# Side-chain changes in a minibinder for 6-carboxy-5,6,7,8-tetrahydropterin synthase

The target is 6-carboxy-5,6,7,8-tetrahydropterin synthase from *Macrococcus canis*.

Target sequence: MSLDQIQNKTSAYYRQAIDIEVDFQFKTSNRIFFPGNHYKDLVDHSYSFTLTVTSNVDEYGLGIDFFEIRRLYNEHIAPTVNAPIINEVLPHINTTVENLCYFLWQSFDKVLPETVSIQSIVLSENDTHRAILKREYLNNGGLL

Starting binder sequence: QPARLEAIRQLREGIADLERFYADPDANPFKTMLKGFDLAFTIVANAKSGNPEIRELIAQGRAILAAFGEANQ

Here is the predicted structure of the unmutated complex.
């Protein structure tokens, strides 16, 4: 049997929700401030993050298009987080991984279709340090 | 030119919102941060515009964002 012989089907089962993860990277320079007038500089530093969204599965078994999520990121969000110095585009905050999670969440919420809900963002500063923002943390007066 | 008018509206609204929160000593700092994100997002989205009004609004937006950041230093 070859793939050319496979017939198309649809199913009434596929009205269920599913979570989809998409991975992203960005690079920027970042000054992060600590108590006692101390700071840390990350120069030309690579960040990675995972966006988890819930999508409904249609009658073809399809949720939201991974490529559409990536296109929306590349067009609307990437220019900010890939700024040469992120402090210059977000000068109102200390650009910690925690605050960048809030920025990423709000940015995706602004551009993703209403049929998709954000469940979490996991932002890694490096292989050992990451912040996790979950929808349940925001229900009590945050972004939701 | 609907896209141009929408950009102007968004920039004006973002500046006004942040000015209101910046001037309010009782403003929730987290909500203020979120309004700053909205303005920063809009500034970056329009950074390459040749329109003189948009360029002036971006300069104003950058100034209010920087002033807020300095006030919290």
């Amino acid at each position: 049997m070859s793939l050319d012989q496979i017939q198309n089907k649809t199913s009434a089962y596929y009205r269920q929700a599913i979570d989809i993860e998409v991975d992203f990277q960005f690079k920027t320079s970042n000054r992060i401030f600590f108590p006692g007038n101390h700071y840390k500089d990350l120069v030309d530093h690579s960040y990675s993050f995972t966006l988890t969204v819930t999508s409904n599965v249609d009658e073809y078994g399809l949720g939201i298009d991974f490529f559409e999520i990536r296109r929306l990121y590349n067009e609307h969000i990437a220019p900010t987080v890939n700024a040469p110095i992120i402090n210059e585009v977000l000068p109102h905050i200390n650009t910690t991984v925690e605050n960048l999670c809030y920025f990423l969440w709000q940015s995706f919420d602004k551009v993703l279709p209403e049929t998709v809900s954000i469940q979490s963002i996991v932002l890694s500063e490096n292989d050992t340090h990451r912040a996790i923002l979950k929808r349940e943390y925001l229900n009590n007066g945050g972004l939701l | 030119q609907p896209a141009r008018l929408e950009a102007i509206r968004q920039l004006r609204e973002g500046i006004a919102d942040l000015e209101r929160f910046y001037a309010d000593p009782d403003a929730n700092p987290f909500k203020t941060m979120l309004k700053g994100f909205d303005l920063a997002f809009t500034i970056v989205a329009n950074a390459k515009s040749g329109n003189p009004e948009i360029r002036e609004l971006i300069a104003q937006g950058r100034a209010i964002l920087a002033a807020f950041g300095e006030a919290n230093q």

All structures and shifts in binding described here are computed predictions, not measurements.

## Trial 1: F68I

When F68I is introduced into the starting design, predicted binding improves greatly. Position 68, on the binder's third helix, rests against the target's His92 both before and after the change, while the binder's Asn72 gains a hydrogen bond to the His92 backbone. The more compact isoleucine may let this end of the helix settle into a better position. The change carries forward.

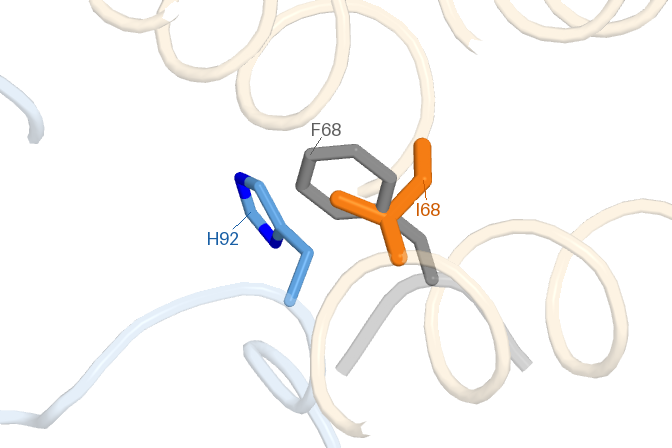
F68I beside the target's His92, with the old side chain in gray, the new one in orange and the target in blue. Each close-up shows one of several predicted models, with close polar atoms joined by dashes; the text counts only contacts that most of the models share.

## Trial 2: R4D/L5E

The expected effect of R4D/L5E on affinity is beneficial. Both positions lie on the binder's first helix, and neither keeps a lasting contact with the target before or after. Elsewhere, the binder's Leu34 picks up the target's Leu144. The added negative charge might matter, but the contacts don't clearly explain the gain. Both changes are kept.

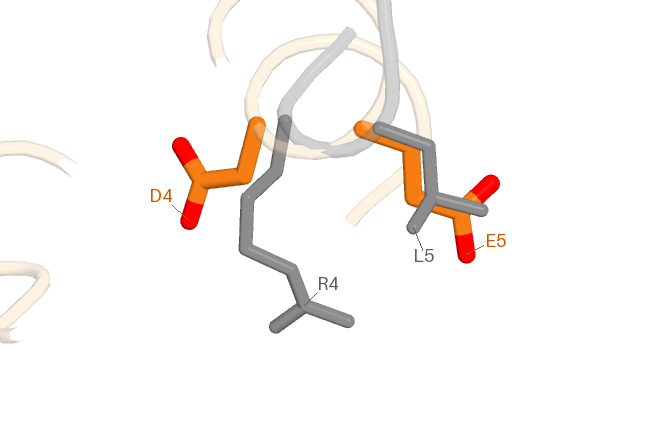
R4D/L5E, with no target residue near enough to draw.

## Trial 3: A40G/A66R

When A40G/A66R enters the best design so far, modelled binding is sharply weakened. On the binder's second helix, Ala40 grazes the target's Val89 and Leu90, a contact that glycine gives up. The binder's Val44 also loses the target's Thr80, although Arg66, on the third helix, meets the target's Pro91 more fully than alanine does. Glycine may loosen the helix, but the two effects can't be separated.

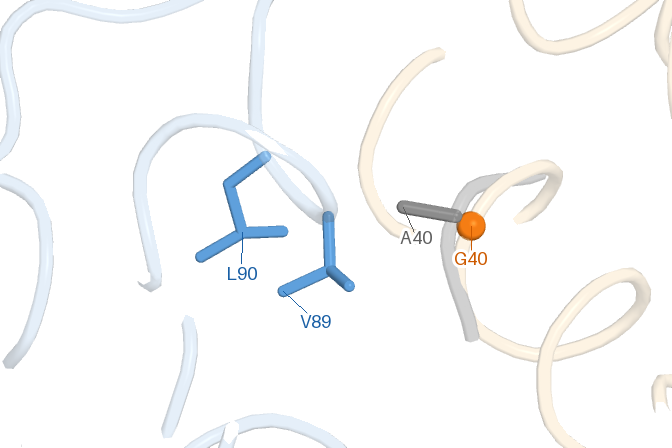
A40G near the target's Val89 and Leu90.

## Trial 4: L34W/I68L

With L34W/I68L in place, predicted binding falls. On the second helix, Trp34 keeps leucine's contacts with the target's Gln106 and Leu143, adds Tyr102, Trp105 and Leu138, and drops Leu144. Meanwhile, the binder's Lys31 loses Leu144, its Asp38 loses a hydrogen bond to Gln106, and its Leu68 only skims the target's His92. A bigger side chain can reach more of the target without the design benefiting, though either change could be responsible here.

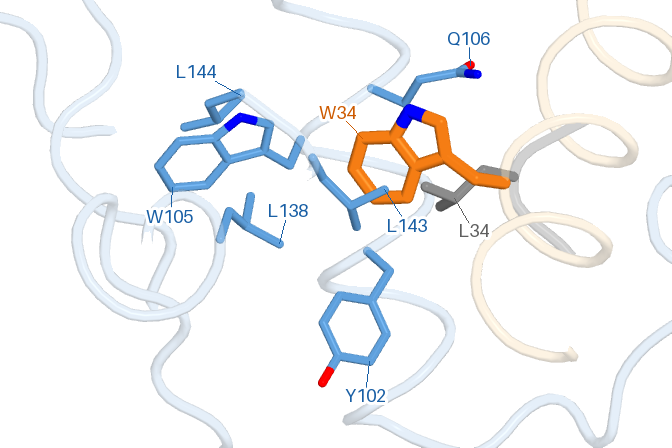
L34W among the target's Tyr102, Trp105, Gln106, Leu138, Leu143 and Leu144.

## Trial 5: A40T/V44L

The modelled interaction of the A40T/V44L variant loses strength against the best design so far. The binder's Thr40 stays at the fringe of the interface, much like alanine. Its Val44 nestles among the target's Pro79, Thr80 and Val89, whereas leucine retains only Thr80, suggesting that the longer side chain fits poorly. The binder's Lys31 and Leu65 also lose the target's Leu144 and Pro91, respectively.

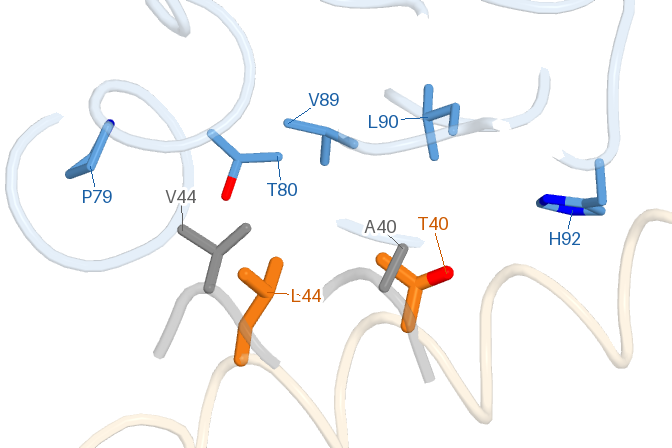
A40T/V44L with the target's Pro79, Thr80, Val89, Leu90 and His92.

## Trial 6: F30M/V44F

When F30M/V44F is introduced, predicted binding declines steeply. On the second helix, Met30 keeps phenylalanine's contact with the target's Tyr102 and adds Leu143. The binder's Phe44 holds the target's Pro79 and Thr80 but misses Val89. Elsewhere in the binder, Leu34 and Asp38 gain contacts, while Lys31 loses the target's Leu144. An aromatic ring may be too bulky at position 44, though Met30 could share the blame.

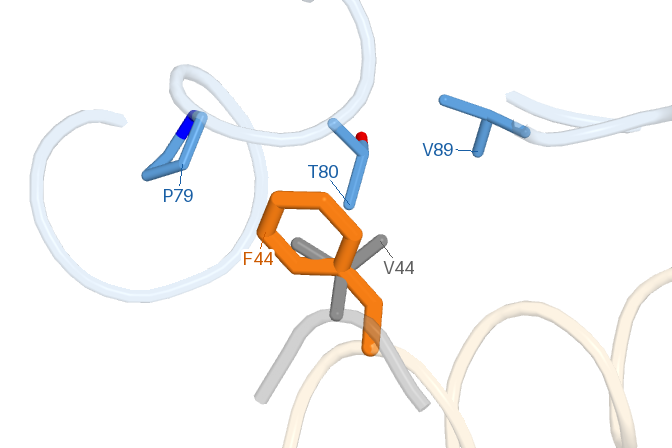
V44F beside the target's Pro79, Thr80 and Val89.

## Trial 7: K31V

The computed effect of K31V on affinity is detrimental. Lys31, on the binder's second helix, lies against the target's Leu144, while valine finds no lasting partner. Lysine has a long hydrocarbon stem beneath its charge, and this probably reaches a nonpolar neighbour that valine is too short to meet.

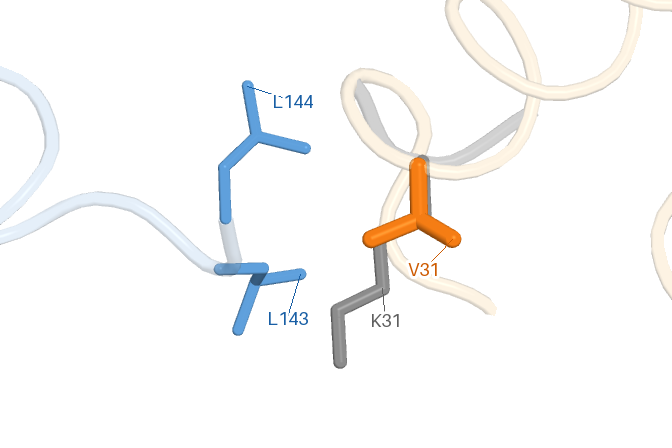
K31V near the target's Leu143 and Leu144.

## Trial 8: F30V/D38L

When F30V/D38L is made in the best design so far, predicted binding is severely weakened. No reliable bound arrangement emerges, so only the old contacts offer clues. The binder's Phe30 leans on the target's Tyr102, and its Asp38, also on the second helix, forms a hydrogen bond with the target's Gln106 and a salt bridge with Lys110. Leucine can make neither polar link, and valine has less reach than phenylalanine, so both changes may contribute.

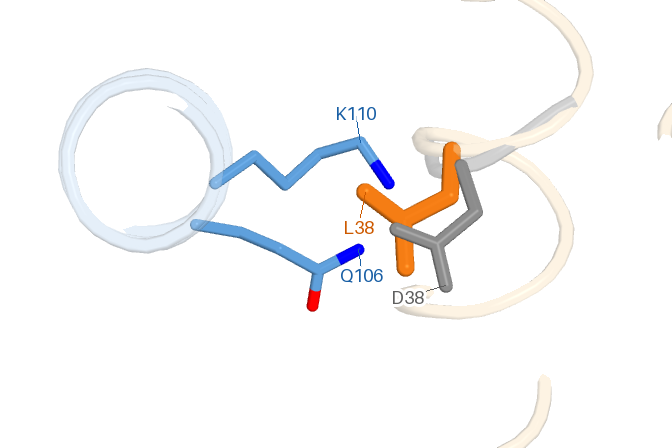
D38L laid onto the earlier design's pose, beside the target's Gln106 and Lys110.

## Trial 9: F37H

With F37H in place, expected binding falls a long way, and the binder can't be placed with confidence. Phe37, in the middle of its second helix, is surrounded by the target's Leu90, His92, Ile93, Tyr102, Phe103 and Gln106. Histidine keeps a ring but is smaller and more polar, probably a poor match for this largely hydrophobic pocket. With nothing else changed, the loss traces to position 37.

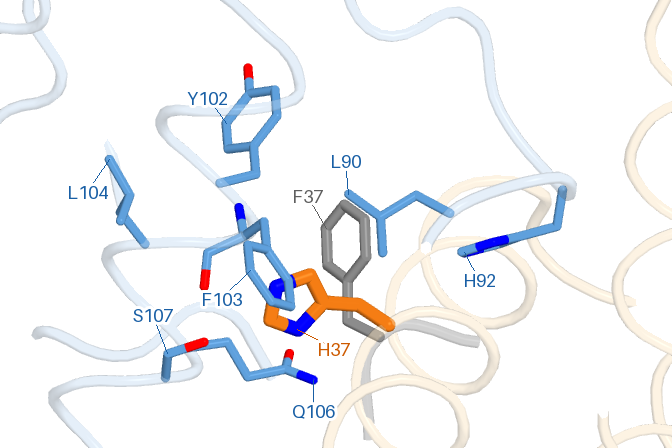
F37H overlaid on the earlier design's pose, among target residues including Leu90, His92, Tyr102, Phe103 and Gln106.

## Trial 10: G36R/L65V

The G36R/L65V variant's predicted interaction is far weaker than that of the best design so far, and its bound position is uncertain. Beforehand, Gly36 on the second helix just brushes the target's His92, while Leu65 on the third covers the target's Pro91 and His92. Arginine may crowd this target loop, and the shorter valine may fail to reach it.

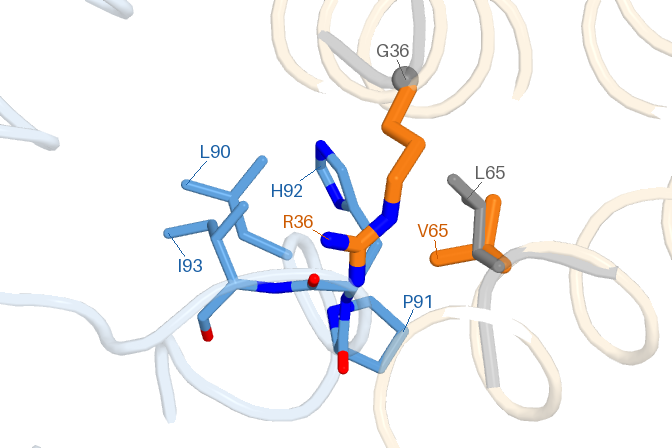
G36R/L65V laid onto the earlier design's pose, with the target's Leu90, Pro91, His92 and Ile93.

## Trial 11: F41R/A66I

When F41R/A66I is introduced, modelled binding improves. Phe41, on the second helix, sits against the target's His76, Ser107 and Lys110. Arginine instead lies along the target's Phe103 and Ser107 and hydrogen-bonds to Gln106 and Ser107, so its nonpolar stem and polar tip seem to suit this mixed surface.

The binder's Ile66 also makes fuller contact with the target's Pro91 than alanine does, while its Met33 loses the target's Asn99. Neither change can claim the gain alone, and both carry forward.

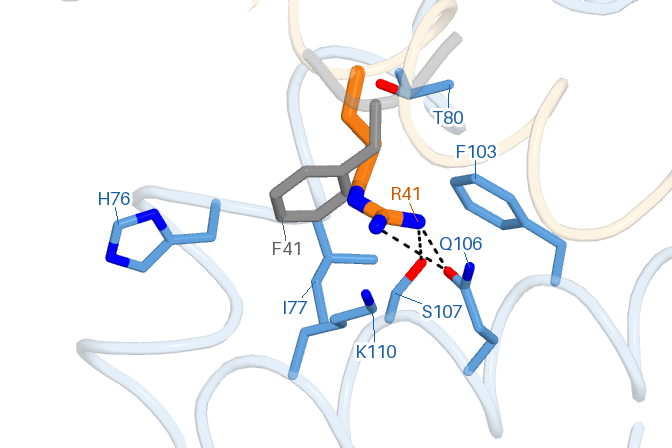
F41R among target residues including His76, Phe103, Gln106, Ser107 and Lys110.

## Trial 12: M33I/F37N

The predicted effect of M33I/F37N on affinity is strongly detrimental. Met33, on the binder's second helix, touches the target's Ile93 and Tyr102 and has a backbone hydrogen bond with His92, all of which isoleucine loses. The small, polar Asn37 only grazes the pocket that phenylalanine fills. The binder shifts, and its Phe30, Lys31 and Leu34 lose contacts at the target's Leu143 and Leu144, suggesting that the replaced pair anchors the helix.

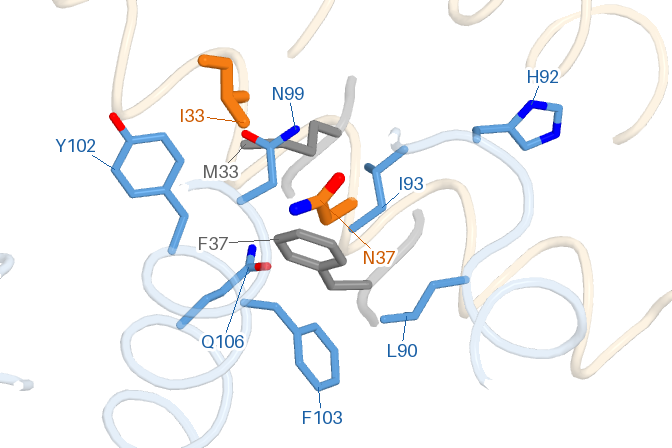
M33I/F37N with the target's Leu90, His92, Ile93, Asn99, Tyr102, Phe103 and Gln106.

## Trial 13: I66V

When I66V enters the best design so far, computed binding is left essentially unchanged. Valine is one carbon smaller but still meets the target's Pro91, so the extra carbon appears to add little. The binder keeps Ile66.

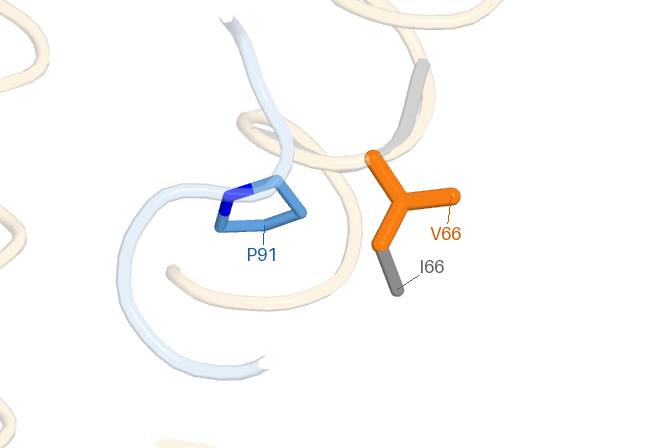
I66V beside the target's Pro91.

## Trial 14: E6K/G36I

With E6K/G36I in place, predicted binding falls sharply, and no dependable complex emerges. Glu6, on the binder's first helix, has no lasting target contact to lose, while its Gly36 passes close to the target's His92. As with arginine earlier, a bulky side chain at position 36 may lack room, although the charge reversal could also matter.

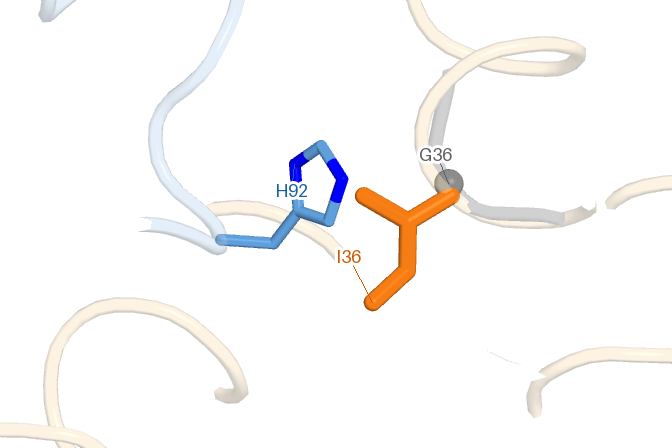
G36I overlaid on the earlier design's pose, next to the target's His92.

## Trial 15: L34I/D38L

The L34I/D38L variant's modelled interaction loses much of its strength, leaving the binder's placement unresolved. In the best design so far, Leu34 contacts the target's Gln106, Leu143 and Leu144, and isoleucine's different branching may disturb that fit. D38L again removes the charged group that engages the target's Gln106 and Lys110. Both variants carrying it fare badly, but it is not tested alone.

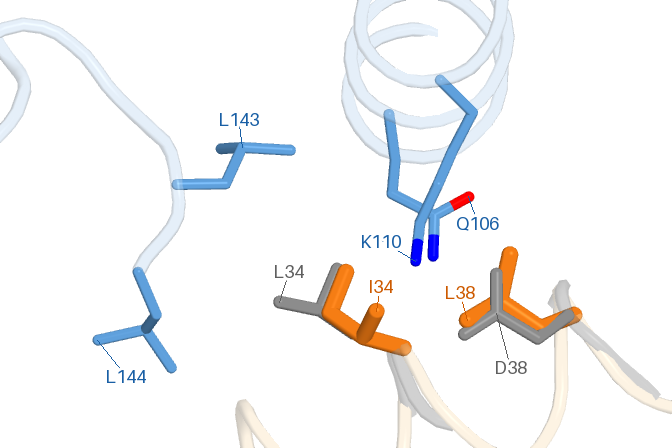
L34I/D38L laid onto the earlier design's pose, with the target's Gln106, Lys110, Leu143 and Leu144.

## Trial 16: M33F/V44S

When M33F/V44S is introduced, expected binding declines steeply. The binder's Phe33 keeps the backbone hydrogen bond with the target's His92 and the contact with Ile93, but loses Tyr102. Its Ser44 stays against the target's Pro79 and Thr80, even hydrogen-bonding to the latter, yet loses Val89. The new bond apparently can't make up for the poorer nonpolar fit at one or both sites.

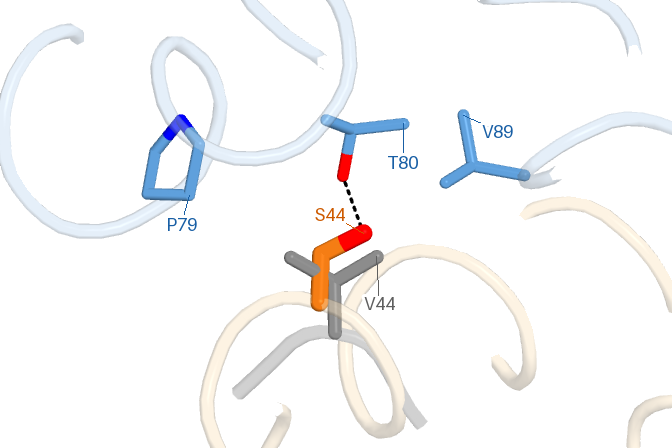
V44S beside the target's Pro79, Thr80 and Val89.

## The final design: R4D/L5E/F41R/A66I/F68I

The best design overall comes from trial 11 and is predicted to bind far better than the start.

Final binder sequence: QPADEEAIRQLREGIADLERFYADPDANPFKTMLKGFDLARTIVANAKSGNPEIRELIAQGRAILIAIGEANQ

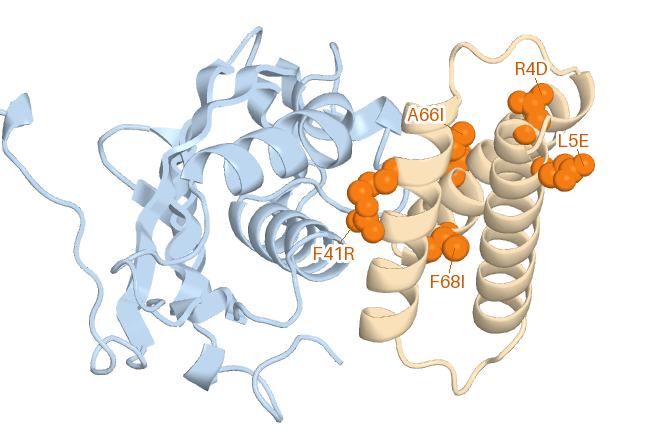
The final complex, with the target in pale blue, the binder in pale orange and side chains that differ from the start as orange spheres.

## What this target wants from a binder

The predictions favor a hydrophobic face on the binder's second helix. Phe37 fills the pocket around the target's Leu90, Ile93, Tyr102 and Phe103, supported by a flexible Met33. The binder's Phe30, Leu34 and long-stemmed Lys31 together cover the target's Leu143 and Leu144. At position 44 a compact valine looks best: every replacement loses the target's Val89, though each comes with a second change.

Around the target's Gln106, Ser107 and Lys110, the favored design offers polar partners, Asp38 and Arg41. Its third helix meets the target's Pro91 and His92 with aliphatic side chains: Leu65, isoleucine or valine at 66, and Ile68, the clearest single improvement. The acidic pair at binder positions 4 and 5 is also favored, for reasons the contacts leave open.

The predictions argue most directly against a polar replacement for the binder's Phe37 and a short one for Lys31. More tentatively, since the evidence comes from paired changes, they discourage bulk at position 36, glycine at 40 and giving up the charge at 38.